A binder to this site on the cysteine desulfuration protein SufE from Myxococcia has to meet two kinds of chemistry at once. The site mixes aliphatic side chains, which offer nonpolar surface to bury, with charged and polar groups that are costly to strip of water, and it spreads them over both helices and loops. The structures and outcomes described here are computed from a structural model, so they are plausible but have not been measured.

Target sequence: MTEVLPTSLQSQLALLSDAPDRRQKLLTLIQQADTLPPIPPSFETSAELVPGCTVKVRLDAYIEDGKIYYVGDADAKLIRGVLALLIKGMSGLTPEEIASIPPDFISTLGVQQSVMPGRTNSLFNIFRRMQALATQHTT

Starting design, a 67-residue minibinder: MSRKQRRARRRARRLKRRLARVRGSEEDRKFAKVLILLLDEVIKKEYEDPEAYVNELEEMVRELESR

Predicted structure:
């Protein structure tokens, strides 16, 4: 079902799907990359590289009031833009909600939005890392 | 470096030269600078499917050239 994505994530992904053409989708990602704050100093030693990415992507998470919140950075502008969308869409959810997100939307981002066809595997690895961080916090 | 990555880098350099000749609106020139930024990343970094990415960027360059 296309309706299994959390509302917050759907809202962020809509920024791309609502863009009228590939030019506006790329500009949207560049704008989103500019909103991603630097990794806070308290996470600099714990934020690990995401495996399987050909450009450097770092991610970490913390729990507050039963909700997970992500921090991260990426060396490539378009990846940083997608990371910003994912962080905004997936922060503030419970680890159970994160674990229940199906990965199908990643293929849509990488292929059907025509934004980053050469980065689909890196996007899956980022998403899987985000889910893994949520699982680490449920024990 | 893979053969596909080397080919993609050569194509990216050619696309940058084509973008330097683009004339048009301020919006078109701004977008050309964005495409140059993305092509610079292709030249400097490695990608999982670099030729598919360059194909997408080339389509956008062609669209700018036709305006």
């Amino acid at each position: 079902m296309t309706e299994v994505l959390p509302t917050s994530l759907q809202s962020q992904l809509a920024l791309l799907s609502d863009a009228p053409d590939r030019r506006q989708k790329l500009l949207t990602l560049i704008q989103q990359a500019d909103t991603l704050p630097p990794i806070p100093p308290s996470f600099e030693t714990s934020a690990e590289l995401v495996p399987g990415c050909t450009v450097k992507v770092r991610l970490d998470a913390y729990i507050e009031d039963g909700k997970i919140y992500y921090v991260g950075d990426a060396d490539a502008k378009l990846i940083r833009g997608v990371l910003a969308l994912l962080i905004k869409g997936m922060s503030g959810l419970t680890p159970e909600e994160i674990a229940s997100i199906p990965p199908d939307f990643i293929s849509t981002l990488g292929v059907q939005q025509s934004v980053m066809p050469g980065r689909t595997n890196s996007l899956f690895n980022i998403f899987r890392r985000m889910q893994a961080l949520a699982t680490q916090h449920t024990t | 470096m893979s053969r596909k990555q080397r080919r993609a880098r050569r194509r990216a350099r050619r696309l940058k030269r084509r973008l330097a000749r683009v004339r048009g609106s301020e919006e078109d020139r701004k977008f050309a600078k964005v495409l140059i930024l993305l092509l610079d990343e292709v030249i400097k970094k490695e990608y999982e499917d670099p030729e598919a990415y360059v194909n997408e960027l080339e389509e956008m360059v062609r669209e700018l050239e036709s305006r």

At the start, binder helix 2 lays F31, V34 and L38 against target R23, L26, L27, I30 and L78. Binder D28 and E63 form salt bridges with target R23 and R22, respectively, while binder E41 and K45 hydrogen-bond to the target backbone at K77 and D75. Each round applies edits chosen by a script to the parent, the best design so far. All edits are in the binder.

Round 1, F31K+Y47E+E63R, ranks far worse than the parent, and the model cannot place the variant reliably. In the parent, F31 rests on target R23 and L26, Y47 grazes target T54, and E63 pairs with target R22. Putting positive charges beside both arginines is a likely cause, although the edits cannot be separated.

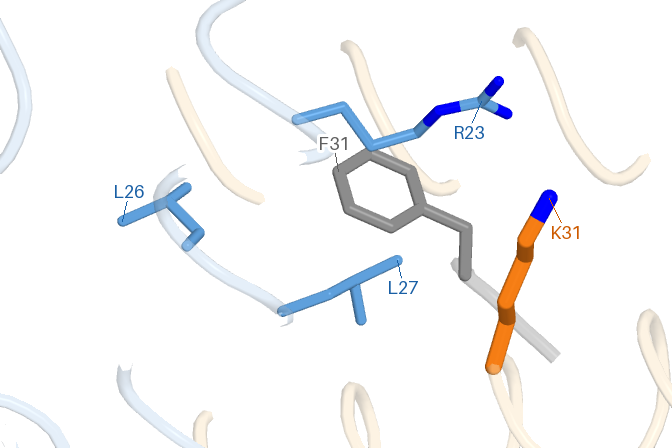
Binder edit F31K, with the old side chain in gray, the new one in orange, and target R23, L26 and L27 in blue. The close-ups each come from a single predicted structure, whose polar contacts are dashed; some don't hold up in repeat predictions, and the text doesn't count them.

In round 2, V34P+D49N, predicted binding is weaker. Binder V34 sits against target L27 and I30, whereas D49, in a loop, has no lasting contact. No dependable complex emerges, but proline lacks the amide hydrogen that a helix needs and may distort helix 2 where it meets the target.

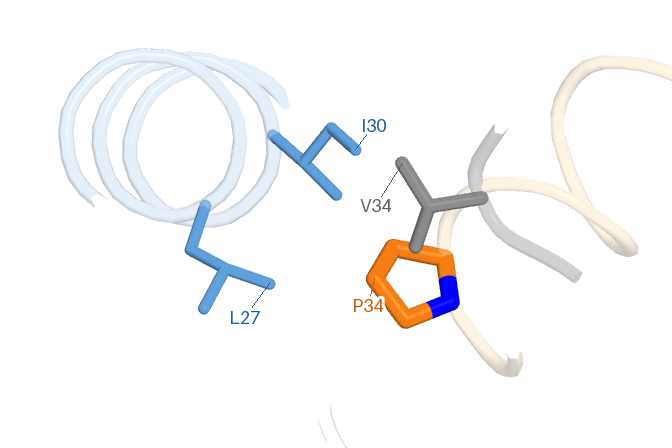
Binder edit V34P beside target L27 and I30.

Round 3, F31W+L38M+D49N, is disfavored by the calculation, and the starting design remains the parent. The edits enlarge the ring that lies on target R23 and L26 and replace the leucine on target L78 with a more flexible chain. Either could spoil the fit, but the variant's placement is too uncertain to show this, and a cost from D49N cannot be excluded.

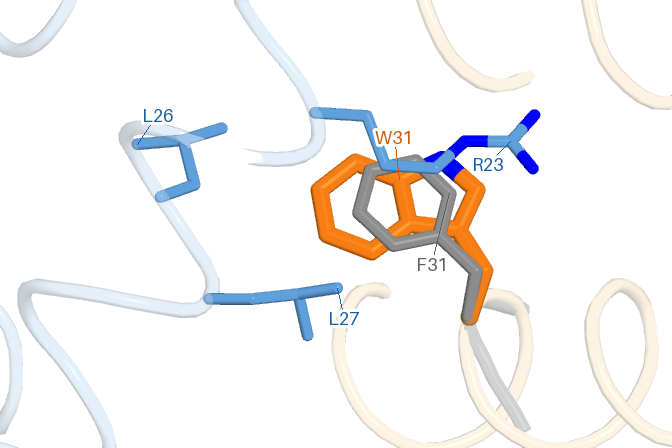
Binder edit F31W with target R23, L26 and L27.

A20R, the only edit in round 4, is predicted to be advantageous and is carried forward. Position 20 lies in binder helix 1 and makes no persistent target contact as either residue. Elsewhere, binder E27 gains a backbone hydrogen bond to target R23, binder L37 meets target K77, and binder K45 forms a salt bridge with target D75, while binder F31 loses touch with target L26. The benefit appears indirect, and the contacts do not reveal how the arginine produces it.

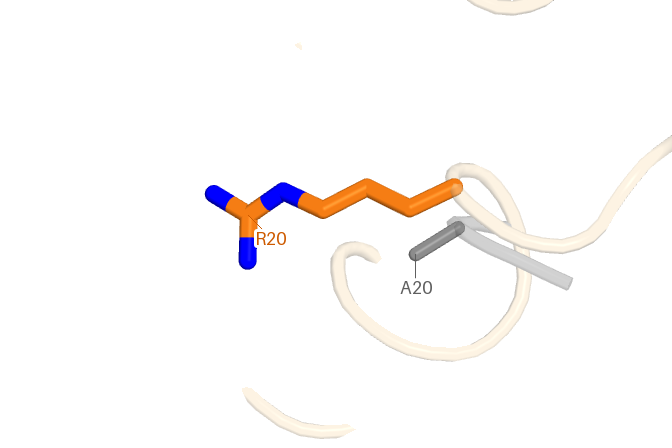
Binder edit A20R, with no target residue near enough to be drawn.

Round 5, Y53F+E63L, ranks about level with the parent and is not kept. Without its hydroxyl, the ring at position 53 in helix 3 still lies on target L78 but leaves target V115. Leucine at 63 gives up the salt bridge to target R22, and binder E59 stops packing against that arginine. The bridge thus seems dispensable here, perhaps because helix 3 has other acids near target R22.

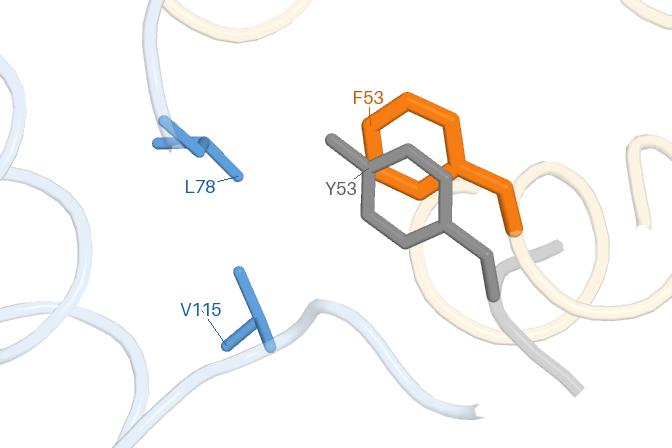
Binder edit Y53F near target L78 and V115.

In round 6, E48D is predicted to be tolerated, with no clear gain, so the parent stands. The shorter loop acid trades a hydrogen bond and packing with target N121 for a hydrogen bond to target T54. Contacts from binder E27, Y47 and E59 to target R23, R119 and R22, respectively, also lapse. The loop apparently has alternative polar arrangements of similar worth.

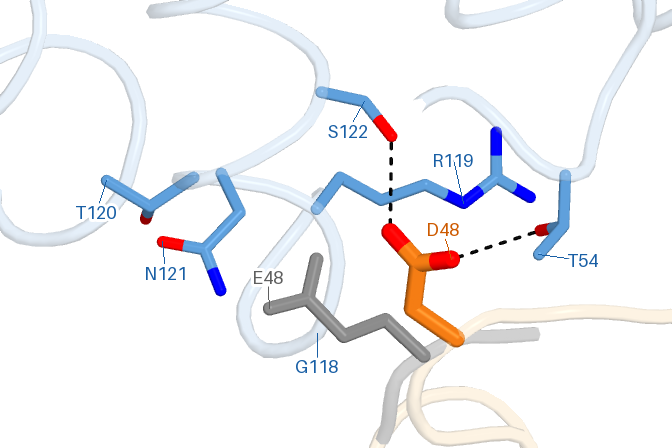
Binder edit E48D among target T54, R119, N121 and S122.

Predicted binding is far weaker in round 7, with L38H+E48K. In the parent, L38 lies between target L26 and L78, and E48 hydrogen-bonds to target N121. The variant has no trustworthy bound structure. A polar imidazole probably suits the leucines poorly, and lysine may be unwelcome near target R119, but neither effect is isolated.

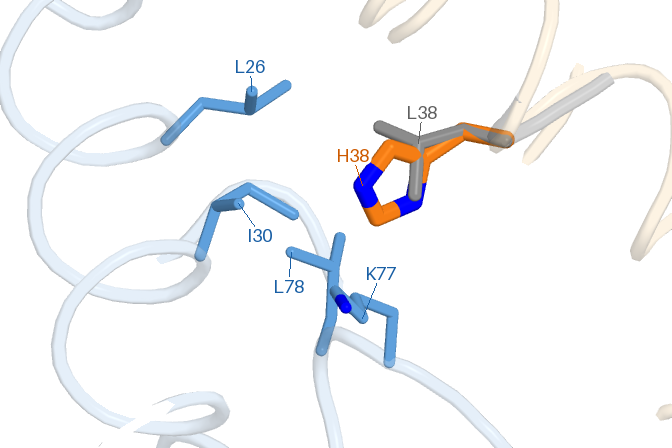
Binder edit L38H, with the variant laid onto the parent's pose, beside target L26, I30, K77 and L78.

Round 8, E56F+E59S, ranks better and supplies the new parent. Both glutamates in helix 3 form salt bridges with target R22 before the edits, and E56 also touches target P117. Afterward, binder F56 covers target L26, V115 and P117, while binder S59 hydrogen-bonds to target R22. Among other shifts, binder M60 moves from target V115 onto R22, and binder E48 gains a hydrogen bond to target S122. Exchanging crowded acids for nonpolar burial and a neutral hydrogen bond plausibly helps, although the credit belongs to the pair.

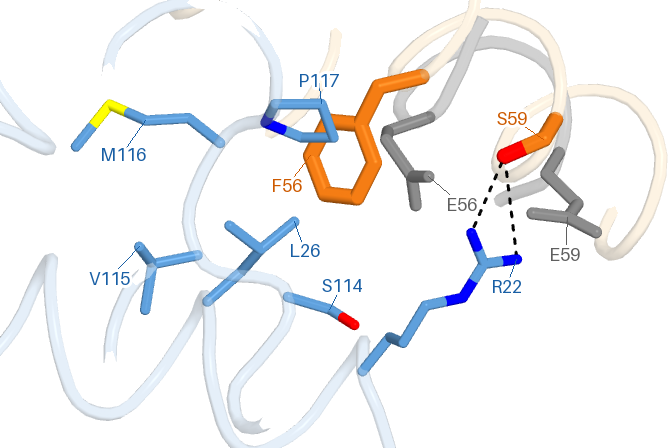
Binder edits E56F+E59S facing target R22, L26, V115 and P117.

The calculation favors round 9, Y47F+E48D+M60F, and all three edits pass into the parent. Binder residue 47 loses its hydrogen bond to target R119 but stays against that side chain and now also lies on target V55 and A76. Binder D48 leaves target N121 and hydrogen-bonds to target T54, including its backbone, and S122. Binder F60 keeps the methionine's contacts with target R22 and L26, though not R23. Since E48D alone makes little difference in round 6, the phenylalanines are the likelier contributors, perhaps through closer nonpolar packing.

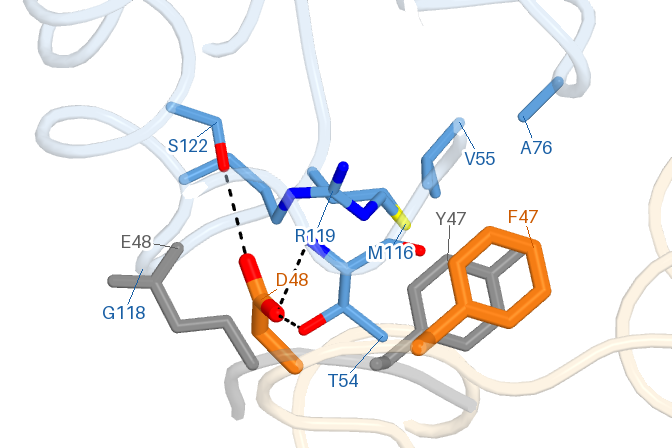
Binder edits Y47F+E48D with target T54, V55, A76, R119 and S122.

Round 10, S66A, leaves predicted binding essentially unchanged and is not adopted. Neither side chain, near the end of helix 3, engages the target consistently. Binder K45 gains packing against target D75 without evident benefit.

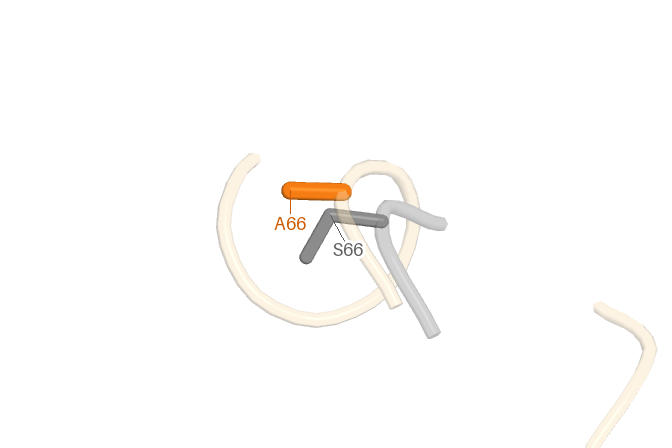
Binder edit S66A, with no target residue within drawing distance.

E41Q+Y53W+S59Y, in round 11, is predicted to be damaging. Binder Q41 preserves the glutamate's contacts with target A76 and K77, and binder W53 reaches beyond target L78 to I79, M116 and P117. However, binder Y59 only leans on target R22, where serine makes hydrogen bonds. Binder E63 loses its salt bridge to that arginine, binder K45 its hydrogen bond to target D75, and binder V34 its contact with target I30. The larger rings may gain local surface at the expense of the fit elsewhere.

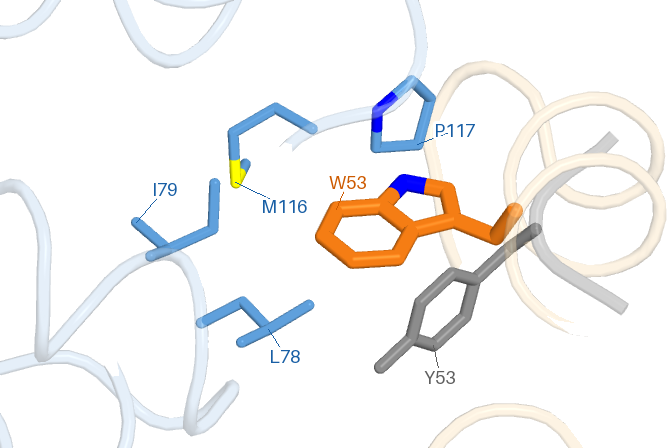
Binder edit Y53W against target L78, I79, M116 and P117.

Round 12, F31L+K45E+E46R, ranks worse. In this parent F31 spans target R23, L26 and L27, whereas leucine reaches only R23. K45E replaces a hydrogen bond to the backbone of target D75 with a negative charge close to that acid, and binder residue 46 merely brushes target T54 and V55 in either form. Nearby, binder F47 leaves target V55, and binder D48 loses its bond to the backbone of target T54. Reduced packing and charge repulsion are both credible causes.

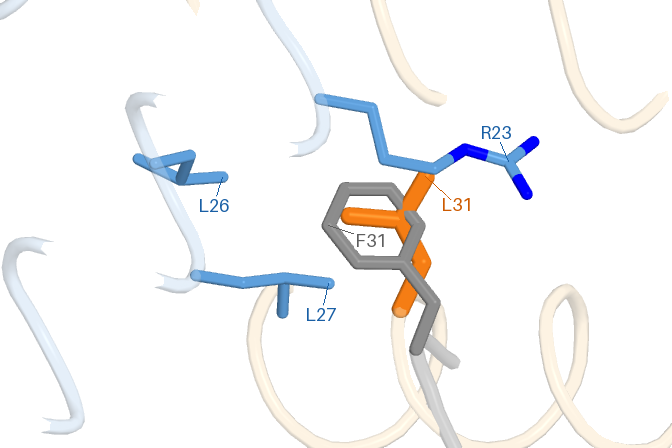
Binder edit F31L next to target R23, L26 and L27.

In round 13, D28E+F56Q is neither favored nor disfavored, and the parent is retained. The longer acid at 28 loses the salt bridge and hardly reaches target R23. Glutamine at 56 leaves target L26 but lies along target V115, M116 and P117 and hydrogen-bonds to the backbone of target S114 and V115. The binder loop rearranges its bonds to target T54 and gains a salt bridge to target K56, while helix 2 loses packing on target I30 and L78. These changes may offset one another, which suggests that position 56 need not be aromatic.

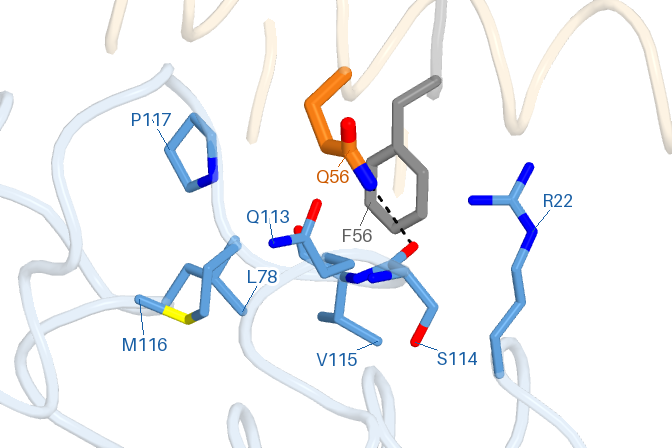
Binder edit F56Q with target R22, L78 and the stretch from Q113 to P117.

Round 14, F31W+E46D+E63K, is strongly disfavored. Tryptophan touches the same target residues as F31, namely R23, L26 and L27, and binder D46 loses only a marginal contact. Both target arginines, however, lose salt bridges: R22 from binder 63 and R23 from binder D28. Each bridge is lost without a net penalty in an earlier round, so the cause may be their joint loss, the added positive charge, or the bulk of tryptophan.

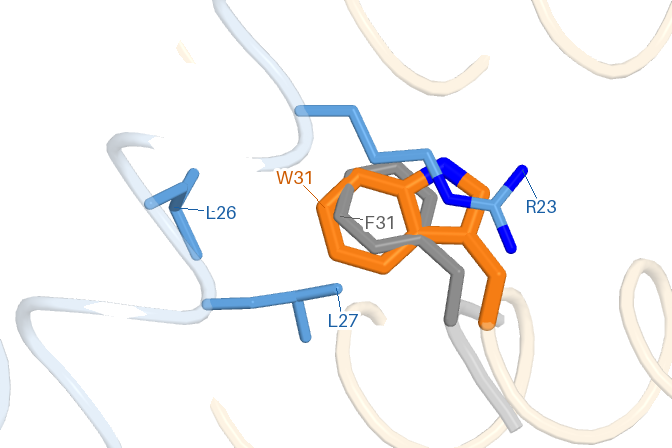
Binder edit F31W alongside target R23, L26 and L27.

D48E, in round 15, ranks about the same as the parent, which keeps D48. Glutamate holds the hydrogen bond to target S122 but gives up those to target T54, and binder V34 slips off target I30. As in round 6, the length of this acid seems to matter little.

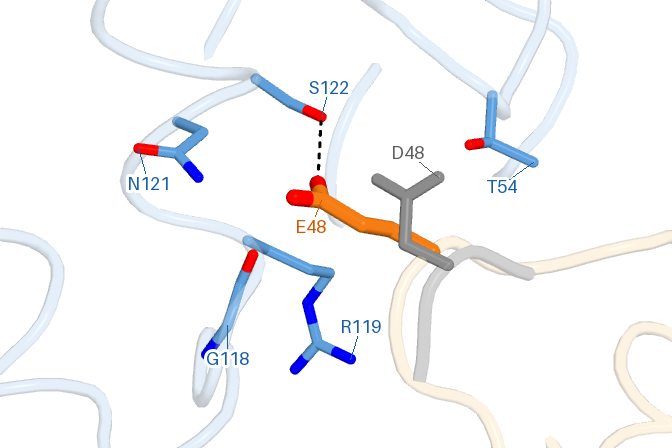
Binder edit D48E near target T54, R119, N121 and S122.

With D28F+D48E+M60F's phenylalanine changed to glutamate, that is, D28F+D48E+F60E, round 16 gives far weaker predicted binding. Binder F28 cannot pair with target R23 and scarcely contacts it, and binder E48 rests on target T54 without the aspartate's hydrogen bonds. Binder E60 gains a salt bridge to target R22 but no longer covers target L26, while binder L38 and V34 lose target L26 and I30, respectively. Because D48E alone is tolerated, the other edits are the likelier cause, and the new ion pair evidently does not make up for what is lost.

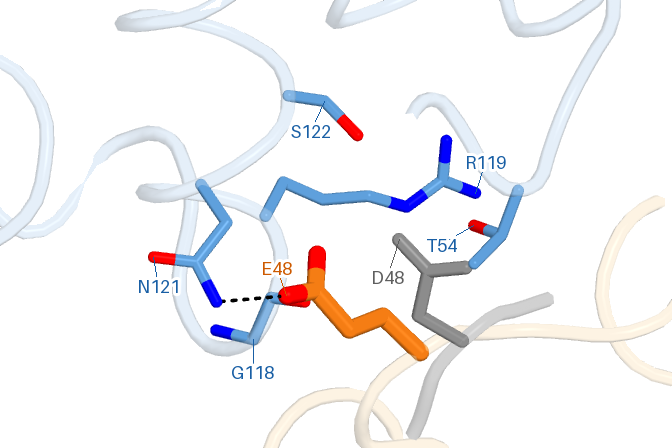
Binder edit D48E with target T54, G118, R119, N121 and S122.

The best design overall is the one made in round 9. It carries A20R+Y47F+E48D+E56F+E59S+M60F, ranks far better than the starting design, and has a confidently modelled interface.

Final sequence: MSRKQRRARRRARRLKRRLRRVRGSEEDRKFAKVLILLLDEVIKKEFDDPEAYVNFLESFVRELESR

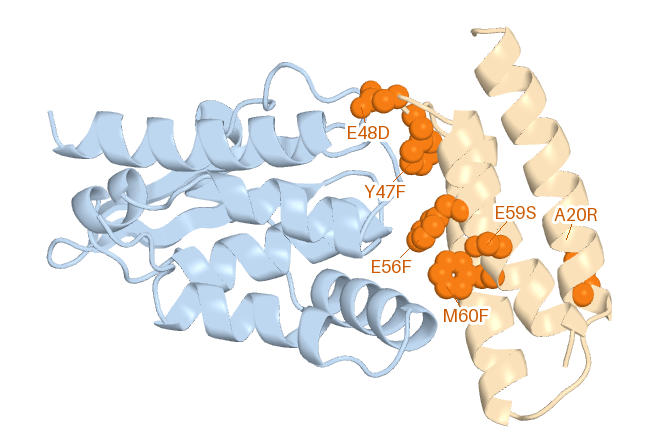
The whole final complex, with the target in pale blue, the binder in pale orange, and side chains that differ from the start as orange spheres.

The predictions favor a binder with a nonpolar center over target L26, L27, I30 and L78, supplied by binder F31, V34, L38, Y53 and F60. Phenylalanine appears to suit position 31, since every variant that replaces it ranks worse, though always with other edits present. Binder F47 extends the packing to target V55, A76 and R119, and position 56 accepts an uncharged side chain, phenylalanine or glutamine, against target P117. Arginine at binder position 20 is favored despite having no steady contact.

Around that center, the favored design offers target R22 and R23 acids or a small hydrogen-bonding group, at binder D28, E63 and S59, although neither salt bridge seems essential alone. It also uses binder E41 and K45 to bond to the target backbone at K77 and D75, and either acid serves at binder 48, near target T54 and S122. Judging mostly from combined edits, the predictions argue against new positive charges facing the target arginines, an acid beside target D75, proline in helix 2, tryptophan at binder 31 or 53, and polar or charged side chains at binder 31, 38 or 60.